# Side-chain changes in a minibinder against a bacterial transferase hexapeptide repeat protein

The target was a bacterial transferase hexapeptide repeat protein.

Target sequence: MDSIPFFPHGFTGVFISNGAKIGKNCIIFQQVTISSNTIKGHPKFGSPTIGNNVYIGAGAKIIGNIKIGDNCRIGANAVVVTDIEPNTVAVPETRLIIKKNILDNKFYSKRNNKWGYYDFNKEKFVSCQ

Starting binder sequence: GRRLTRNVQYAPSATHDEKVDIGRAALAEFVKEVKRLGIDGDIQLSDNPDNSSTFEIVDRSDQ

Modelled complex:
């Protein structure tokens, strides 16, 4: 870590390889992992090199001997395992699956050895069996 | 194997921005010590419920 980043939301869940190189004016949010690839013989074995003025969103994972160019923005929960050109925004893509029917999102739990769920209309636990 | 740990206790009156600045300065000192001792490992950072932060590194040979 060649320069100490700014941590706007503190250190919770932050993990940084000592071998990682981080340039000036970087921002690291909570739950970011900047870690080495330790698989012997792997093409990306080693730790990341991160350039200057890089913004790293919450939960992002930057893994292996890769280079993140200057002035990049790494979006929240992005998983980066390859080099990123300067002036690039890397974001995860969320696959959307549109459903036509109402999903059963009840939280099923076991009470008195019976499976059931809380019924918000009845305001009580109801058993399935 | 070697383990280096640093704890930073913040004053009860410290604002969020003050904690960010104090924590960053303490991390800078911790990183300098890690380099001086030649410890090879990953730095784990955490904020604790008792209004403190902890930095820790364990020598990779001990993992």
């Amino acid at each position: 870590m060649d320069s100490i980043p700014f941590f706007p939301h503190g250190f919770t869940g932050v993990f940084i390889s000592n071998g990682a190189k981080i340039g000036k004016n970087c921002i690291i949010f909570q739950q970011v992992t900047i870690s080495s690839n330790t698989i012997k013989g792997h093409p990306k074995f080693g730790s990341p090199t991160i350039g200057n003025n890089v913004y790293i969103g919450a939960g992002a994972k930057i893994i292996g001997n890769i280079k993140i160019g200057d002035n990049c923005r790494i979006g929240a929960n992005a998983v980066v395992v390859t080099d990123i050109e300067p002036n690039t925004v890397a974001v995860p893509e969320t696959r959307l699956i549109i459903k036509k029917n109402i999903l059963d999102n009840k939280f099923y739990s076991k009470r008195n050895n019976k499976w059931g769920y809380y019924d918000f209309n009845k305001e009580k636990f109801v058993s399935c069996q | 194997g070697r383990r280096l740990t640093r704890n930073v206790q913040y004053a009860p009156s410290a604002t969020h921005d003050e904690k960010v600045d104090i924590g960053r300065a303490a991390l800078a000192e911790f990183v300098k010590e890690v380099k001086r001792l030649g410890i090879d490992g990953d730095i784990q950072l955490s904020d604790n419920p008792d209004n403190s932060s902890t930095f820790e590194i364990v020598d990779r040979s001990d993992q």

All structures and binding outcomes described here were predicted by a model, not measured.

## Step 1: D47P

Asp47, in the binder's second strand, lay against the target's Phe11 and hydrogen-bonded to its backbone. With proline in its place, computed binding went down, and the starting design remained the incumbent.

The model could not place this variant with confidence, so its contacts were unknown. Proline lacks both a polar side chain and a backbone NH, and may have cost the hydrogen bond or distorted the strand.

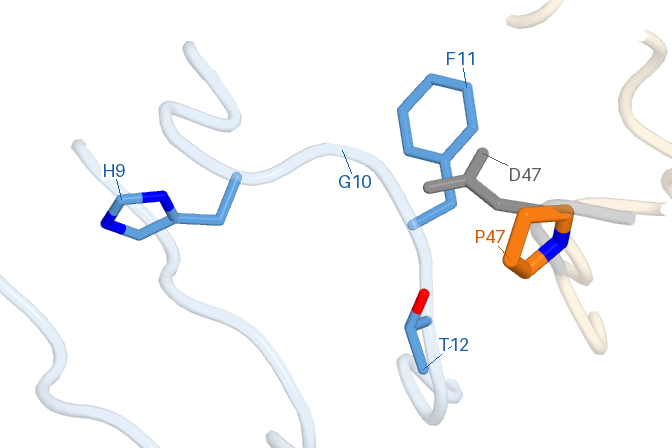
D47P beside target residues His9, Gly10, Phe11 and Thr12, with the old side chain in gray, the new one in orange and the target's residues in blue. In every panel, a dashed line is a polar contact in that particular model; a bond that most other predictions lack is treated as absent in the text.

## Step 2: V20Q

Val20, on the binder's helix, touched Phe6 in a loop of the target. Changing it to glutamine greatly increased predicted affinity, and this variant became the incumbent.

Gln20 kept the contact with Phe6, reached the target's Phe7 and hydrogen-bonded to that residue's backbone. Elsewhere, binder Arg24 gained contact with target Pro5 and binder Leu45 with target Phe7, while binder Val31 parted from target Ile4. Glutamine probably suited the site because its methylene groups can lie against aromatic rings while its amide bonds to exposed backbone.

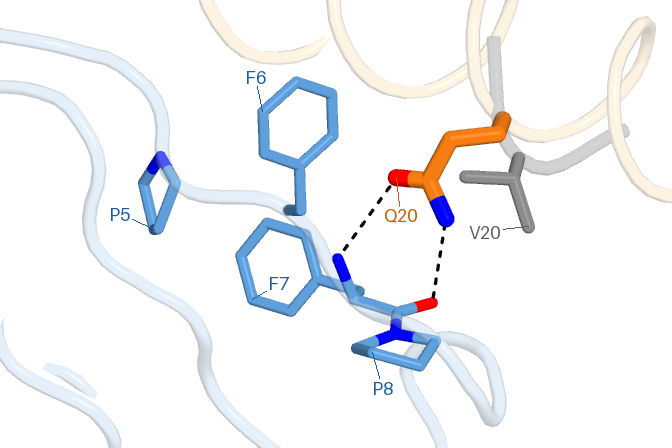
V20Q with the target's Pro5, Phe6, Phe7 and Pro8.

## Step 3: R24H

Histidine replaced the binder's helical Arg24, which rested against target Ile4, Pro5 and Phe6 and hydrogen-bonded to the backbone of Ile4 and Pro5. The variant ranked far lower than the incumbent and was dropped.

His24 retained only the interactions with Ile4, and binder Gln20 no longer nestled against target Phe7. New contacts, including hydrogen bonds from binder Gln20 and Lys35 to the target backbone at Pro8 and Met1 respectively, did not compensate. Histidine was probably too short to span the loop as arginine had.

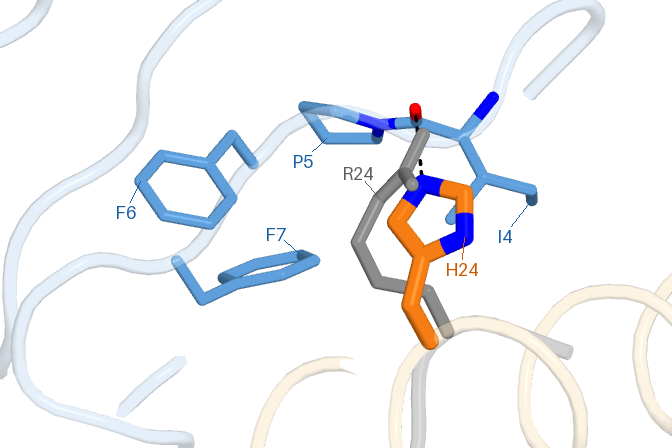
R24H with the target's Ile4, Pro5, Phe6 and Phe7.

## Step 4: V34M

Val34, farther along the binder's helix, touched the target's Asn18. Methionine here made the design much less likely to bind, by the model, so valine stayed.

Met34 still met Asn18, while binder Leu45 gained a backbone hydrogen bond with target Gly13 and binder Asp47 reached target Gly10. These contacts did not explain the loss, although the longer side chain may have been hard to accommodate.

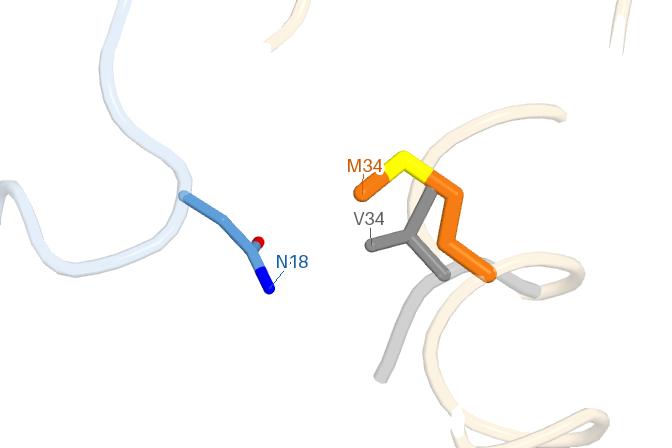
V34M next to the target's Asn18.

## Step 5: Q20L

The binder's Gln20, which contacted target Phe6 and Phe7 and bonded to the backbone of Phe7, was changed to leucine. Predicted affinity was lower, and the incumbent stood.

Leu20 lay against the target's Phe7 and Pro8 but made no hydrogen bond. Both valine and leucine had now ranked below glutamine, suggesting that the amide supplied something hydrophobic contact alone could not.

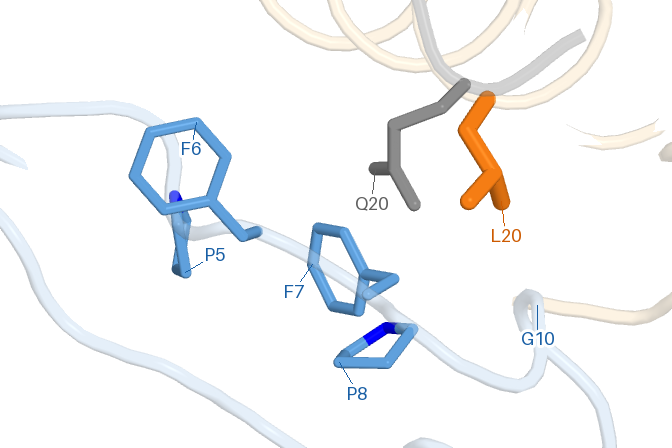
Q20L among target residues Pro5, Phe6, Phe7, Pro8 and Gly10.

## Step 6: F55Y

Phe55, in the binder's third strand, sat against the target's Phe11. A change to tyrosine added a hydroxyl to its ring. The design ranked lower and was set aside.

Tyr55 still touched Phe11, so the contacts offered no explanation. One possibility is that the polar hydroxyl was poorly suited to this hydrophobic patch.

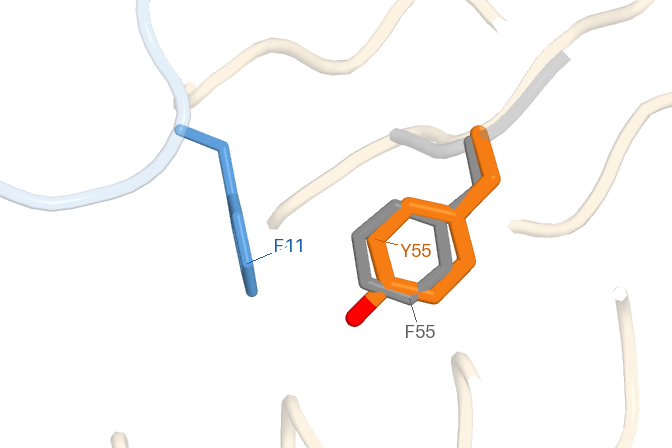
F55Y beside the target's Phe11.

## Step 7: G41Q

Gly41, in the binder loop before the second strand, shared a backbone hydrogen bond with target Asn18. When it became glutamine, computed binding went down sharply, and glycine was retained.

Gln41 lost the bond and only grazed Asn18, although binder Val58 gained contact with target Phe15. Glycine can adopt backbone angles that are unfavorable for other residues, and the loop may have needed that freedom to meet the target.

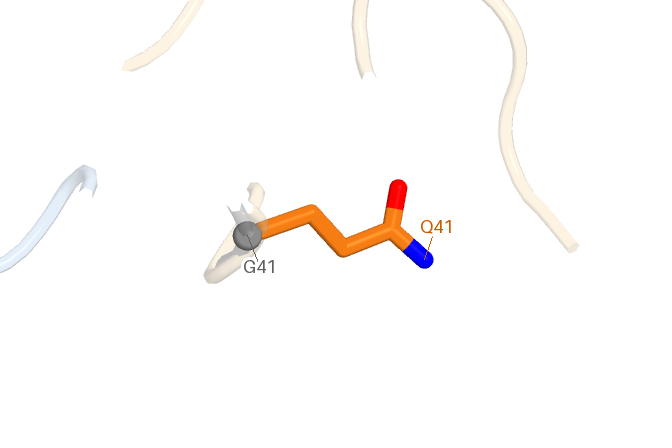
G41Q, with no target residue near enough to be drawn.

## Step 8: Q44R

Arginine was substituted for Gln44, a residue of the binder's second strand that leaned on target Phe15. Predicted affinity was about the same, and the change was not adopted.

Arg44 met the same ring. Both side chains have a stretch of methylene groups, which probably mattered more here than the charge at the tip.

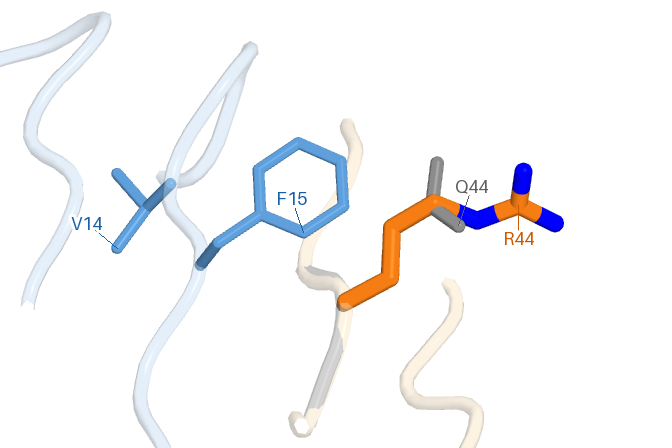
Q44R with the target's Val14 and Phe15.

## Step 9: S53V

Ser53, in the binder's third strand, bordered the target's Phe11. The valine variant ranked about level with the incumbent, which was kept.

Val53 also touched Phe11. A more hydrophobic residue brought no evident benefit, suggesting that the position accepted small side chains of either polarity.

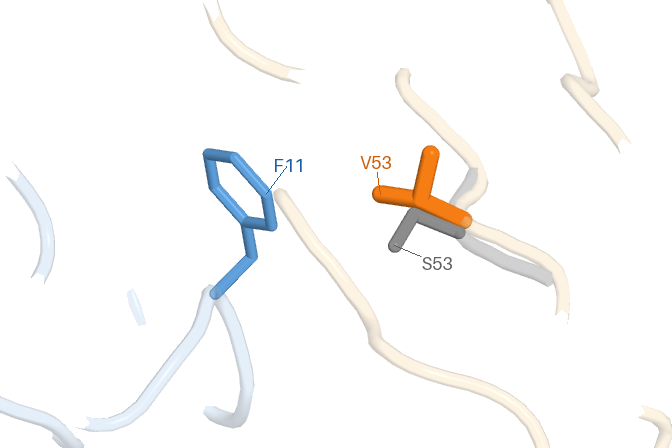
S53V near the target's Phe11.

## Step 10: R24E

The binder's Arg24, lying along target Ile4, Pro5 and Phe6 and bonding to that loop's backbone, was changed to glutamate. Predicted affinity decreased steeply, and the variant was discarded.

Glu24 touched only Ile4 and made no hydrogen bonds to the target, while binder Gln20 lost its close fit against target Phe7. Arginine can donate hydrogen bonds to backbone carbonyls, whereas a carboxylate cannot. Together with the histidine result, this suggested that the site called for both reach and donor groups.

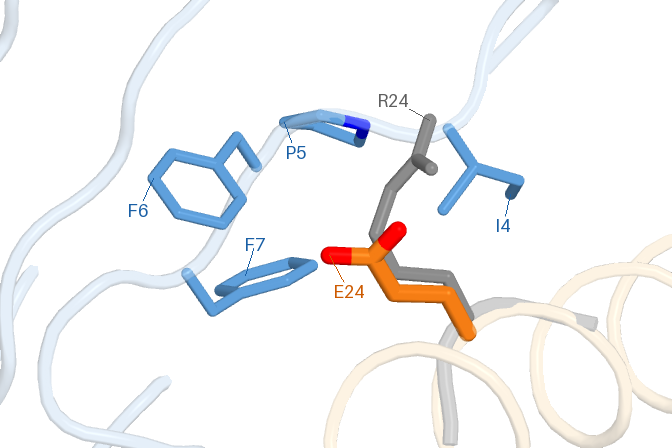
R24E facing target residues Ile4, Pro5, Phe6 and Phe7.

## Step 11: A28R

Ala28, on the binder's helix, contacted the target's Ile4. Replacing it with arginine left computed binding essentially unchanged, so alanine remained.

Arg28 touched Ile4 and found no further partner. Its extra length probably extended into solvent.

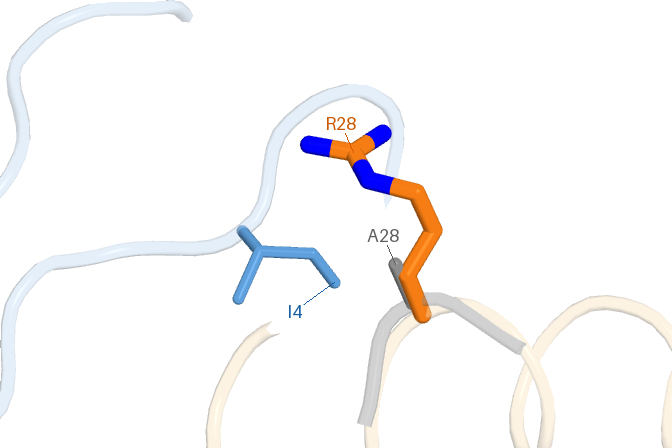
A28R beside the target's Ile4.

## Step 12: V34A

The binder's Val34, in contact with target Asn18, was shortened to alanine. By the model, the design was about as likely to bind as before, and the incumbent stayed.

Ala34 scarcely reached Asn18, so that side-chain contact apparently contributed little. Tolerance of alanine but not methionine pointed to a limit on size at this position.

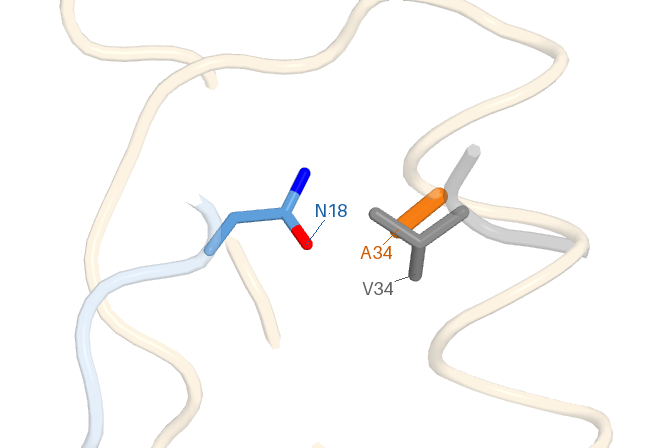
V34A with the target's Asn18.

## Step 13: F55I

Isoleucine took the place of the binder's Phe55, whose ring adjoined target Phe11. Predicted affinity decreased, and phenylalanine was kept.

Ile55 maintained contact with Phe11, as tyrosine had. Since both ranked lower, the position seemed to prefer a side chain that was both aromatic and nonpolar, though the contacts alone did not show why.

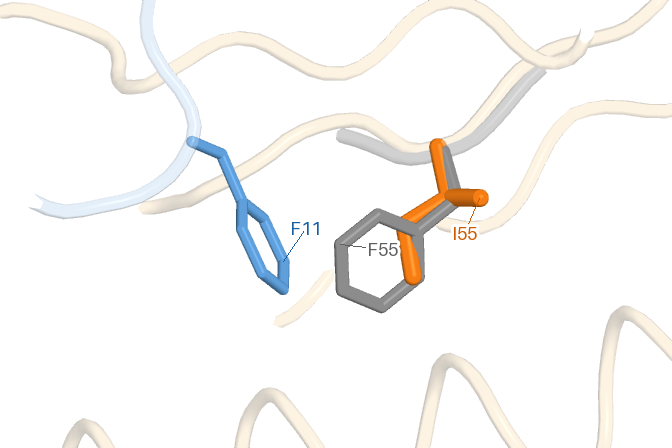
F55I next to the target's Phe11.

## Step 14: G23L

Gly23, in the binder's helix, made only glancing contact with target Phe11. With leucine there, the design ranked far lower and was rejected.

No reliable arrangement of the complex emerged. The absence of a side chain may have let the helix approach the target's aromatic residues, leaving no room for leucine. A position with little contact is not necessarily free to vary.

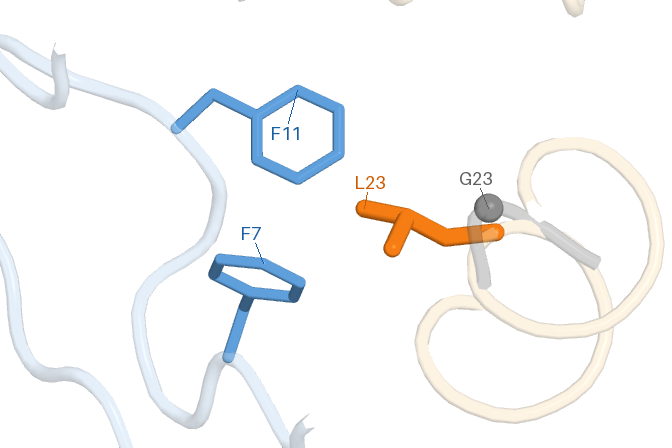
G23L with the target's Phe7 and Phe11.

## Step 15: I39Y

Ile39, in a binder loop, hydrogen-bonded through its backbone to target Asn18. Computed binding went up when it became tyrosine, and the new incumbent carried both V20Q and I39Y.

Tyr39 made the same backbone bond and no new target contact, leaving the gain unexplained. The ring may have helped indirectly by steadying the binder's loop.

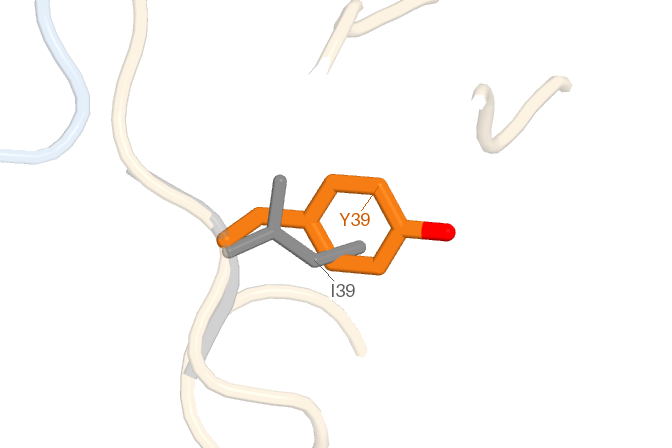
I39Y, with no target residue close enough to appear.

## Step 16: L45Y

Leu45, in the binder's second strand, sat among target Phe7, Phe11 and Val14 and shared a backbone hydrogen bond with Val14. Exchanging it for tyrosine gave a much lower predicted affinity, and leucine stayed.

The model did not settle on a dependable binding geometry. A larger, rigid ring with a polar tip probably overfilled this hydrophobic pocket, which could also have disturbed the strand pairing.

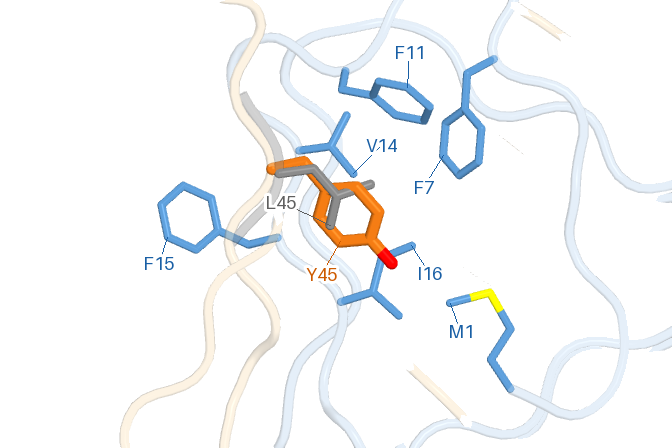
L45Y among target residues Met1, Phe7, Phe11, Val14, Phe15 and Ile16.

## Step 17: A28R

The binder's Ala28, still against target Ile4, was again changed to arginine, now in the design containing Tyr39. The ranking hardly moved, and the change was not carried forward.

Arg28 once more touched only Ile4, supporting the inference that this position had spare room but nothing to gain from arginine.

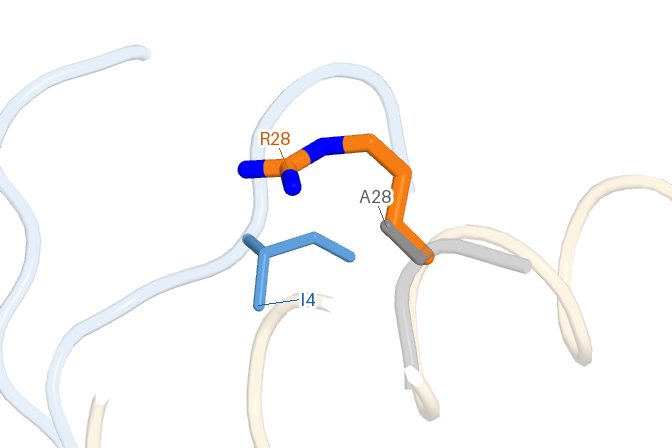
A28R shown with the target's Ile4.

## Step 18: A11D

The binder's Ala11, a loop residue without persistent target contact, was changed to aspartate. Predicted affinity held about steady, and alanine was retained.

Asp11 likewise formed no lasting contact, so the added charge probably lay outside the interface.

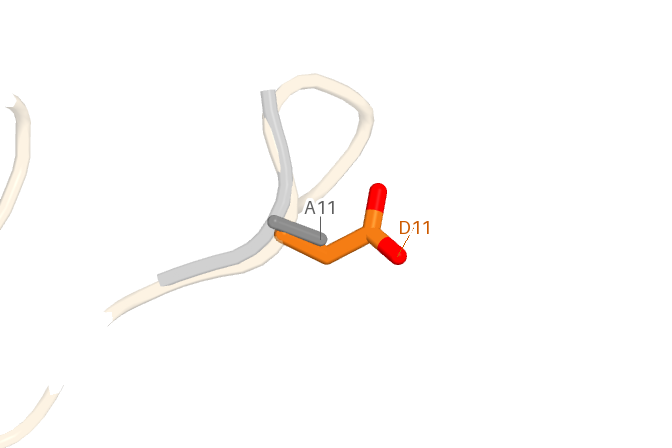
A11D, with no target residue in drawing range.

## The final design and what the target favors

The best design was the incumbent from step 15, which carried V20Q and I39Y and ranked far higher than the starting binder.

Final sequence: GRRLTRNVQYAPSATHDEKQDIGRAALAEFVKEVKRLGYDGDIQLSDNPDNSSTFEIVDRSDQ

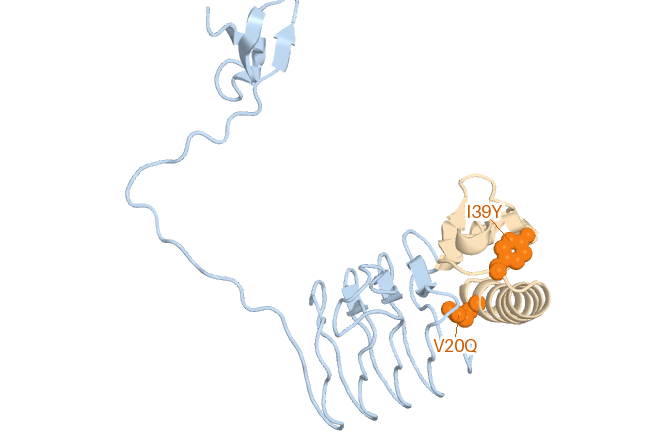
The whole final complex, with the target in pale blue, the binder in pale orange and the side chains that differ from the start as orange spheres.

The predictions favor a binder whose helix follows the target's loop from Ile4 to Phe7, offering long side chains that both cover its hydrophobic residues and hydrogen-bond to its backbone. On the binder, Gln20 and Arg24 filled that role, with Leu27 adding nonpolar contact.

They also favor pairing with the target's strand. Binder Ile43 and Leu45 made backbone hydrogen bonds with target Ile16 and Val14 respectively, and the backbones of binder Tyr39 and Gly41 bonded to target Asn18. Tyrosine was preferred to isoleucine at position 39, for uncertain reasons. Binder Asp42, which was never varied, touched target Ser17 and bonded to target Ser35. Around the target's Phe11, the preferred binder residues were an aliphatic Leu45, a hydrogen-bonding Asp47 and a nonpolar aromatic Phe55.

Binder positions 11, 28, 44 and 53 tolerated the changes tried, and position 34 accepted alanine. The predictions argue against valine or leucine at 20, histidine or glutamate at 24, proline at 47, and tyrosine or isoleucine at 55. They strongly disfavor the larger side chains tried at Gly23, Val34, Gly41 and Leu45, where a close fit or a flexible backbone appeared to matter more than added bulk.